Student: How does a minibinder grip a surface where tryptophans and a methionine lie among charged side chains and exposed loop backbone? That is the problem at this site on the eIF-4F 25 kDa subunit of Tetranychus urticae.

Target: MTDTDFKNPLNSKWKLWYLKPSKGGDWGANLVPVTTVGTVEDFWALINHIELPSNLAVGSDYSLFREEIKPMWEDKGNYNGGRWLMTFDKQARNKLDDSWLEVLLCLIGEAFDDESDQVCGAVVNVRSRMTKISIWTSSCEDKAANRKIGKIIKSKTGYPDKMFFERHRDTAERGSKGIPPWDELE

Starting binder: ETYPEFLLKRGNKLFKSLNKQLPELDKEKDVDYAADFVHDQIVQLKDARHIMKEISPTFNPEQQKEYKKIIKRIEEFLGILYRKQEEIERRR

A model of the two together, with the target as the first chain:
Amino acid sequence: MTDTDFKNPLNSKWKLWYLKPSKGGDWGANLVPVTTVGTVEDFWALINHIELPSNLAVGSDYSLFREEIKPMWEDKGNYNGGRWLMTFDKQARNKLDDSWLEVLLCLIGEAFDDESDQVCGAVVNVRSRMTKISIWTSSCEDKAANRKIGKIIKSKTGYPDKMFFERHRDTAERGSKGIPPWDELE
Amino acid sequence: ETYPEFLLKRGNKLFKSLNKQLPELDKEKDVDYAADFVHDQIVQLKDARHIMKEISPTFNPEQQKEYKKIIKRIEEFLGILYRKQEEIERRR
Repeated sequence: MTDTDFKNPLNSKWKLWYLKPSKGGDWGANLVPVTTVGTVEDFWALINHIELPSNLAVGSDYSLFREEIKPMWEDKGNYNGGRWLMTFDKQARNKLDDSWLEVLLCLIGEAFDDESDQVCGAVVNVRSRMTKISIWTSSCEDKAANRKIGKIIKSKTGYPDKMFFERHRDTAERGSKGIPPWDELE
Repeated sequence: ETYPEFLLKRGNKLFKSLNKQLPELDKEKDVDYAADFVHDQIVQLKDARHIMKEISPTFNPEQQKEYKKIIKRIEEFLGILYRKQEEIERRR
């Protein structure tokens, strides 16, 4: 057997989703599944085939989530959870693509030790004002697990600013202004 | 609370939140913020509608009727939000 016949399995299967920018009058789904990867080789083939976040149209998302979890906070795997949030304005745009890749490597590599089971996936939101990278976890009440996850992401990405953890139920309710975050990391 | 109960409550909370926030959006001078907000609300409503349509057939008939009411209400808000999106794009 040659090396080209063997693929290195991931611990879990991960599905990539793409969110199309919304357009007036389009009642169809914006969020579409792209593919599922279960090996290191298939992951890199996918990454090398798709656009970088910095090249996506405003209003687009990429989401990489465990195969059984949809990247919607109402999903059974997400609704009690929340997200660590990183933001990238114009000055930080040169860090966007590398940070996104580092987050994806943490997901597929299960970089969060025992707490990896609580990681649902990650989202990059490309928007008019700024771009966001989020790591979604399954239980907002498990602050110790979420802090460990957040510390590892902050370290791996070199993210320089305070990170905020938001419960999904709070994010949906407020439109982002005026509600304090559920937790934070320096 | 059960997952079906959560989803029903979720729909009503979305509507309450939008009714509070849409008037504040009309006052917003940051056009990019307003555009992102409307876009994100449209996506959020579509996500809720998708999940509700997918899973409601597995629930009891009374819950199914309630989901249909919420889905119809979601579609009404989507119409409002698409009109807001057009208005905002004209300001850009």

Tutor: Nonpolar groups need cover, while buried polar groups need partners to replace water. Every structure and binding outcome we discuss is computed, not measured. Each design is compared with the baseline, the best so far.

Student: Take F6L/H50N. Binder F6 lies against target W73 and Y79, and binder H50 against target K70 and M72.

Tutor: A large predicted loss, with no reliable bound arrangement. Both positions give up rings, which may cost contact area, but either substitution could be responsible.

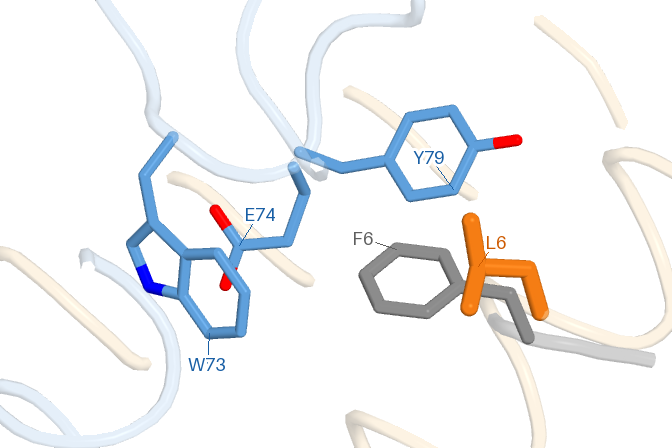
F6L on the baseline pose near target W73, E74 and Y79, with the old side chain gray, the new one orange and target residues blue. Here and below, any dashes link polar atoms that lie close in one sampled model; the text goes by what most predictions agree on, which may be fewer bonds.

Student: What about R92P? The binder's last residue hydrogen-bonds to target S128.

Tutor: Predicted binding is essentially unchanged. Proline makes no lasting contact, so that terminal hydrogen bond seems dispensable.

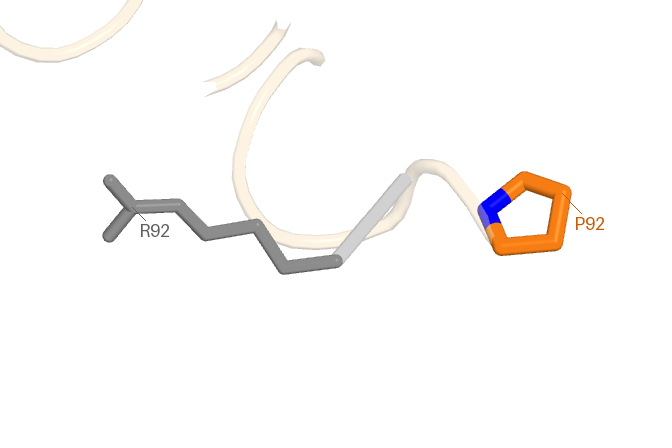
R92P, with the old binder laid onto the new pose and no target residue close enough to draw.

Student: And Y3K? In the binder's first helix, Y3 hydrogen-bonds to the backbone of target E74 and rests against K76 and Y79.

Tutor: It is expected to hurt badly, and the binder's placement becomes uncertain. Lysine probably cannot replace the ring's flat surface, and it brings positive charge near target K76.

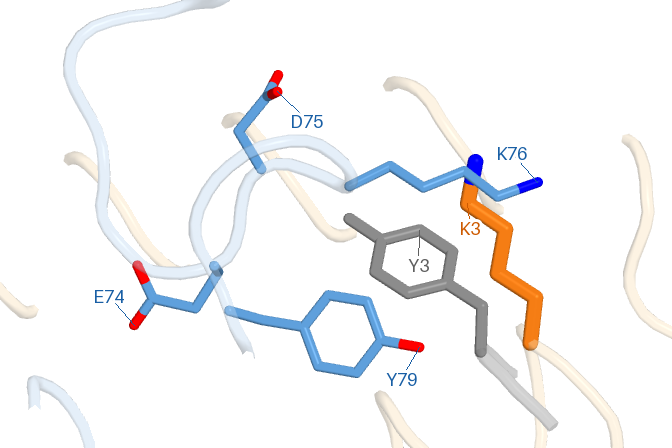
Y3K on the baseline pose, beside target E74, D75, K76 and Y79.

Student: R10F changes the same helix, where R10 touches target W73 and forms a salt bridge with E74.

Tutor: That brings a large predicted gain and becomes the baseline. F10 keeps the contact with target W73 and reaches R169, A172 and E173. Covering this patch with a ring may be worth more here than an exposed salt bridge.

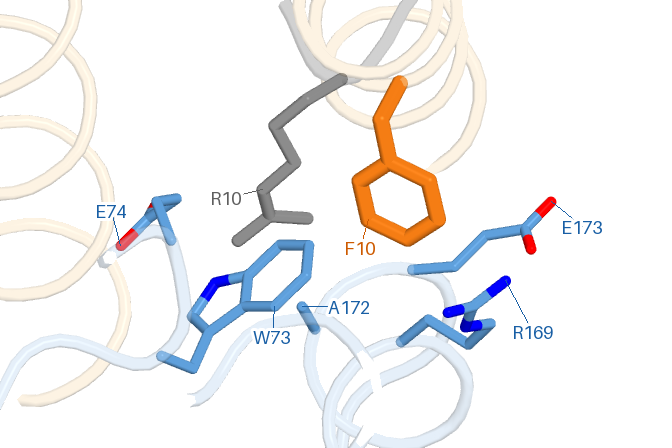
R10F among target W73, E74, R169, A172 and E173.

Student: In the third helix, what does Y82E do? Binder Y82 lies along target K23, G24 and D26, hydrogen-bonding to D26's backbone.

Tutor: It is expected to hurt. Glutamate only grazes target G25 and D26. The loop loses its aromatic cover, and the new charge may repel D26.

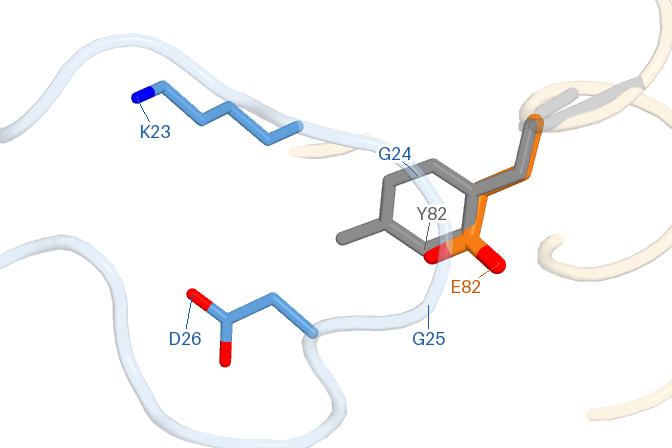
Y82E beside target K23, G24, G25 and D26.

Student: Consider F6Y/K53E. Binder F6 touches target W73 and Y79, while K53, in the second helix, has no persistent contact.

Tutor: The pair is expected to help, and both join the baseline. Y6 stays against target Y79, E53 makes no lasting contact, and binder Q44 gains a hydrogen bond to target E74. Neither substitution can be credited alone.

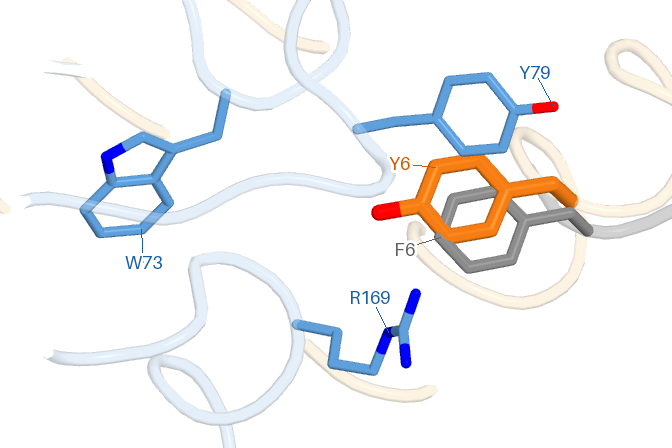
F6Y near target W73, Y79 and R169.

Student: How about F10K/S17F? Binder F10 now leans on target E74, and binder S17 hydrogen-bonds to the backbone of target A172.

Tutor: The predicted loss is large, and no dependable pose emerges. Position 10 loses its ring, while position 17 trades a small hydroxyl for bulk that may not fit. Either could matter.

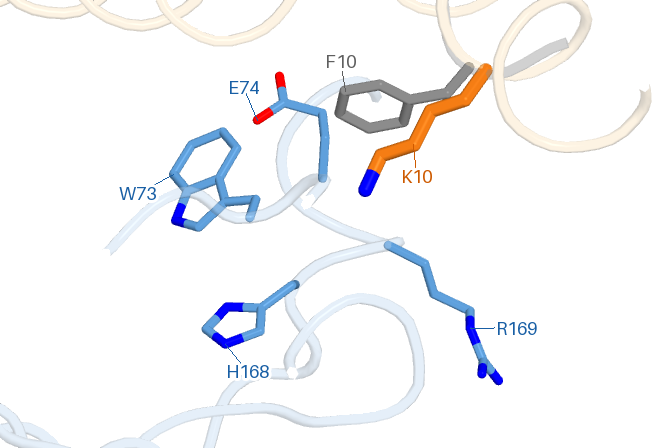
F10K on the baseline pose, near target W73, E74, H168 and R169.

Student: D30S/I42A? Binder D30, in a loop, pairs with target R129, and I42, in the second helix, touches target S22.

Tutor: Together they are expected to hurt greatly. S30 has no steady partner, A42 touches target W27 instead, and binder D32 loses contact with target R129. The missing salt bridge is a plausible cause, but so is the smaller side chain at 42.

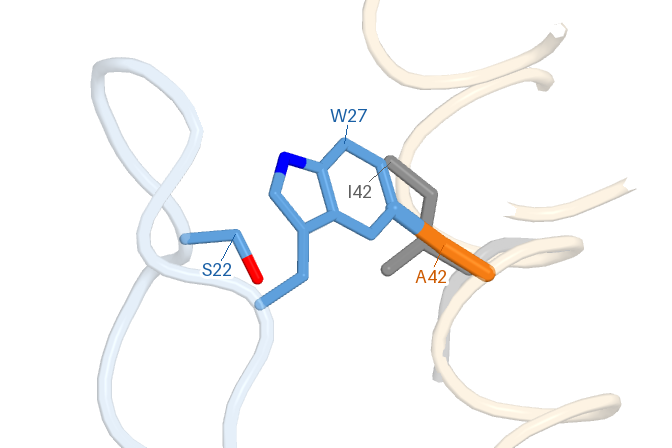
I42A with target S22 and W27.

Student: Next is V43Y/A48Q, in the second helix. V43 meets target L19, and A48 only brushes target E74.

Tutor: The prediction hardly moves. Y43 keeps target L19, reaches N30 and hydrogen-bonds to S22, while Q48's backbone bonds to target E74. But binder H39 and I42 lose their hold on target S22, so the gains may simply be offset.

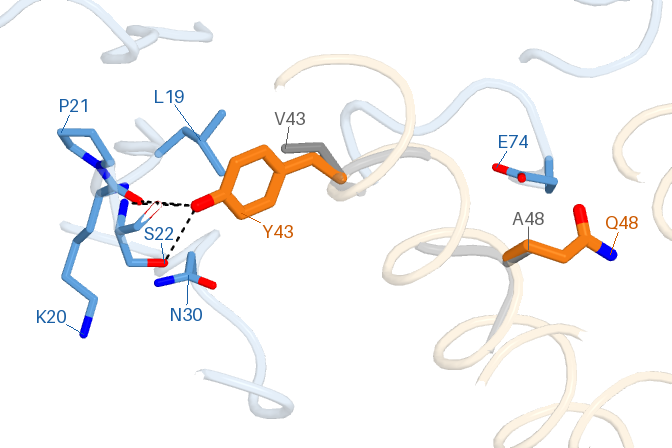
V43Y/A48Q with target L19, K20, P21, S22, N30 and E74.

Student: What happens with D30N/D32A? Binder D30 has its salt bridge to target R129, and binder D32 sits against target S128 and R129.

Tutor: A large loss is predicted. N30 and A32 keep only faint contact with that loop. Removing both negative charges beside an arginine probably weakens the attraction, though their shares cannot be separated.

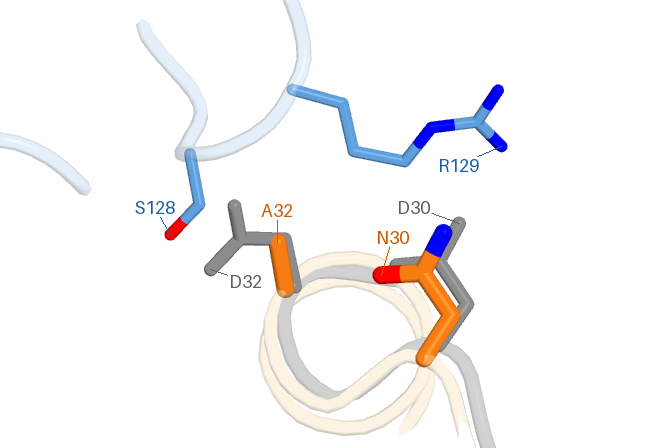
D30N/D32A beside target S128 and R129.

Student: And F10R, replacing the ring that rests on target E74?

Tutor: This reversal is expected to hurt. R10 regains its salt bridge with target E74, which apparently does not make up for the ring in this design.

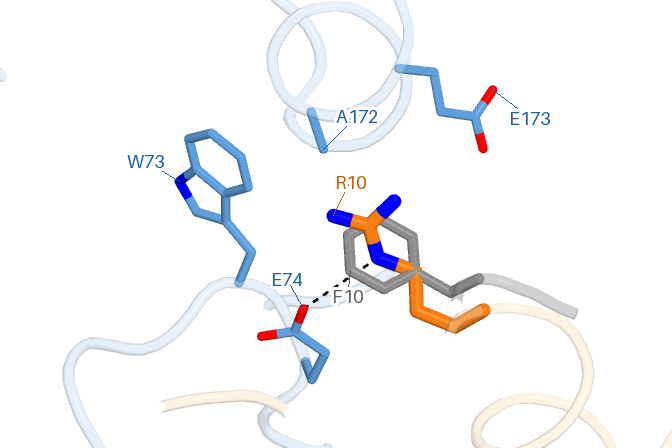
F10R near target W73, E74, A172 and E173.

Student: L78W alters a third-helix leucine that contacts target W27.

Tutor: Neither a gain nor a loss is predicted. W78 also lies against target W27, suggesting that leucine already provides enough nonpolar surface.

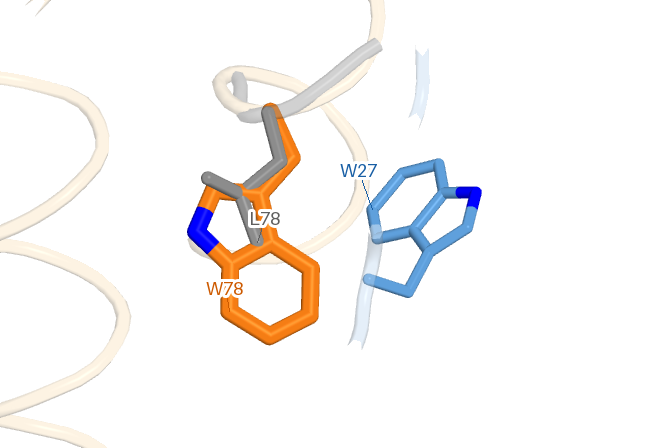
L78W against target W27.

Student: What of Y3R? Binder Y3 now hydrogen-bonds to the backbone of target E74 and K76, and touches D75, K76 and Y79.

Tutor: That is a large predicted loss. R3 keeps the bond to target E74 but none of the other contacts. As with lysine, the missing ring or the added positive charge may be responsible.

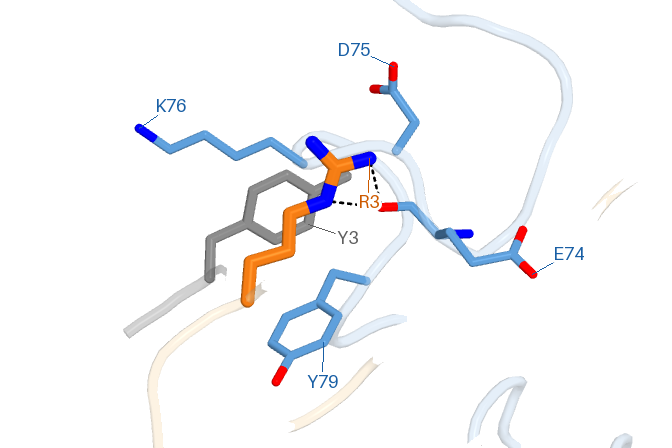
Y3R beside target E74, D75, K76 and Y79.

Student: I55E changes a second-helix residue that has no regular contact with the target.

Tutor: It is expected to help, and is carried forward. E55 just grazes target K76. Attraction to that lysine, or removal of an exposed nonpolar group, might contribute, but the contacts do not settle it.

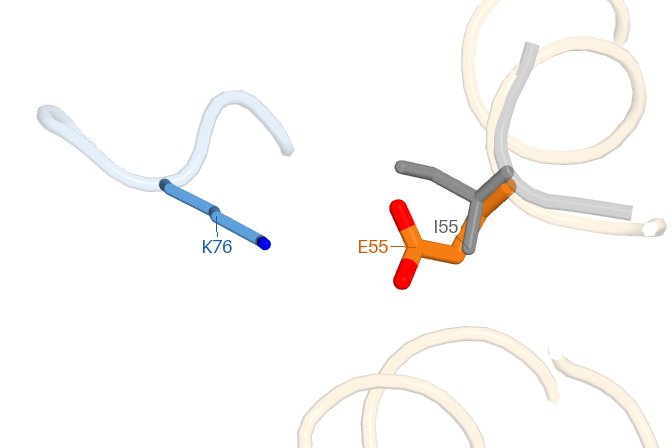
I55E near target K76.

Student: In the first helix, how does K13L/L14I fare? K13 forms a salt bridge with target E173, and L14 lightly touches target A172.

Tutor: Predicted binding stays about level. L13 rests against target E173, and I14 brushes target E74. The salt bridge seems replaceable, at least in this pairing.

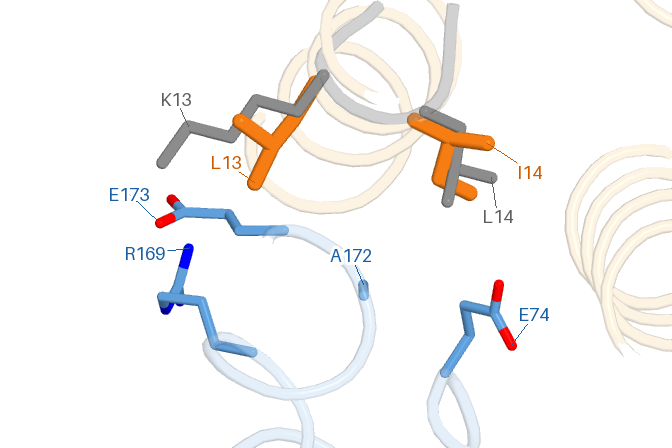
K13L/L14I with target E74, R169, A172 and E173.

Student: What does F10R do on this baseline, where F10 contacts target W73, E74 and A172?

Tutor: This time no clear change is predicted. R10 touches target W73 as well as pairing with E74, which may compensate. Yet it did both in the starting binder, so the contacts do not fully explain this. Phenylalanine's advantage appears to depend on context, and F10 stays.

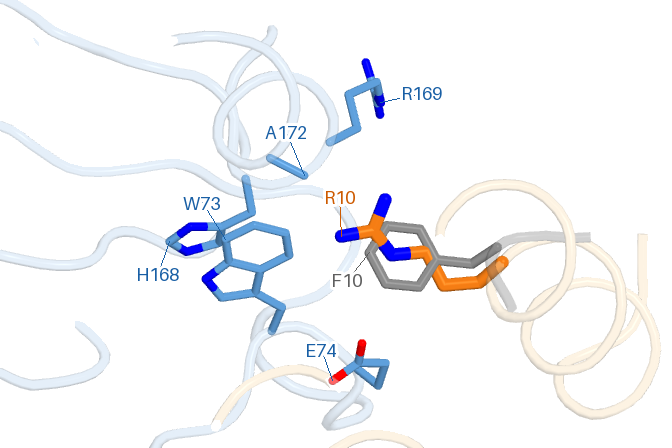
F10R near target W73, E74, H168, R169 and A172.

Student: Then L7I/D36Y. Binder L7 touches target E74. Binder D36, in the second helix, sits against target R127 and S128, hydrogen-bonding to S128 and to the backbone of S128 and R129.

Tutor: The pair is expected to hurt severely, leaving no trustworthy pose. Tyrosine probably cannot reproduce the compact carboxylate's hydrogen bonds, though L7I may also contribute.

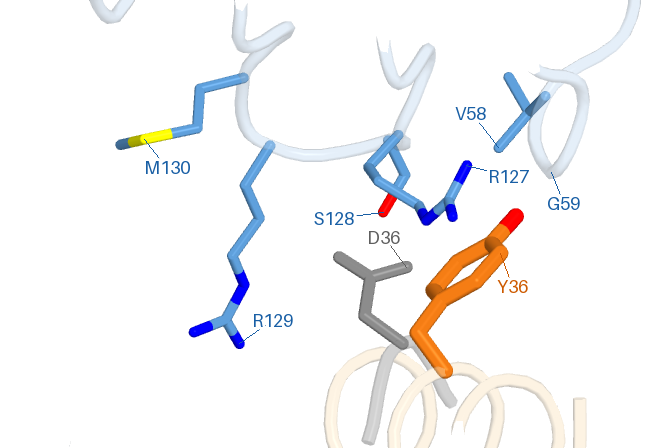
D36Y beside target V58, G59, R127, S128, R129 and M130.

Student: Which design comes out best overall?

Tutor: The one carrying F6Y/R10F/K53E/I55E. It has a confidently modelled interface and a large predicted gain over the start.

Final binder: ETYPEYLLKFGNKLFKSLNKQLPELDKEKDVDYAADFVHDQIVQLKDARHIMEEESPTFNPEQQKEYKKIIKRIEEFLGILYRKQEEIERRR

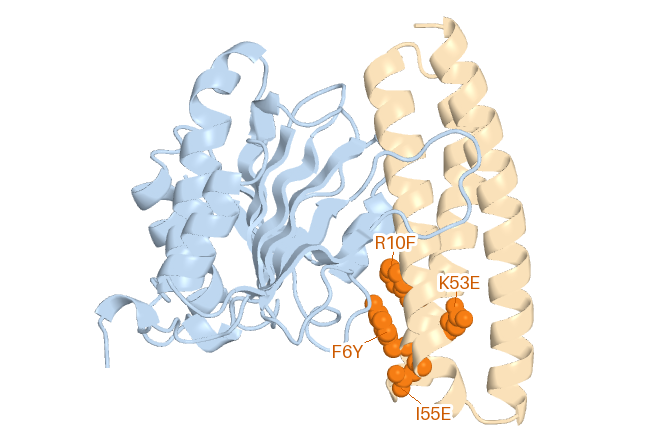
The final complex, with the target pale blue, the binder pale orange and side chains that differ from the start as orange spheres.

Student: So what does this target want from a binder?

Tutor: The predictions favor aromatic side chains at binder position 3, against target K76 and Y79, and at 82, along the loop around target D26. These have the clearest support from single substitutions. Phenylalanine at 10, beside target W73, matches or beats arginine, and a ring at 6 suits target Y79, though that evidence comes from pairs.

They also favor acidic binder residues facing target R127 to R129. Paired substitutions point to D30, D32 and D36, while D40's salt bridge is untested. In the middle of the modelled interface, binder H39, K46 and R49 hydrogen-bond to target backbone, and H50 and I51 cover target M72. Glutamate is favored at binder position 55, at the edge.

The predictions argue against lysine or arginine at 3, glutamate at 82, and stripping the acids near target R129. Extra bulk at 17 or 36 is suspect. A larger side chain at 78 or additional contacts at 43 and 48 bring no expected benefit.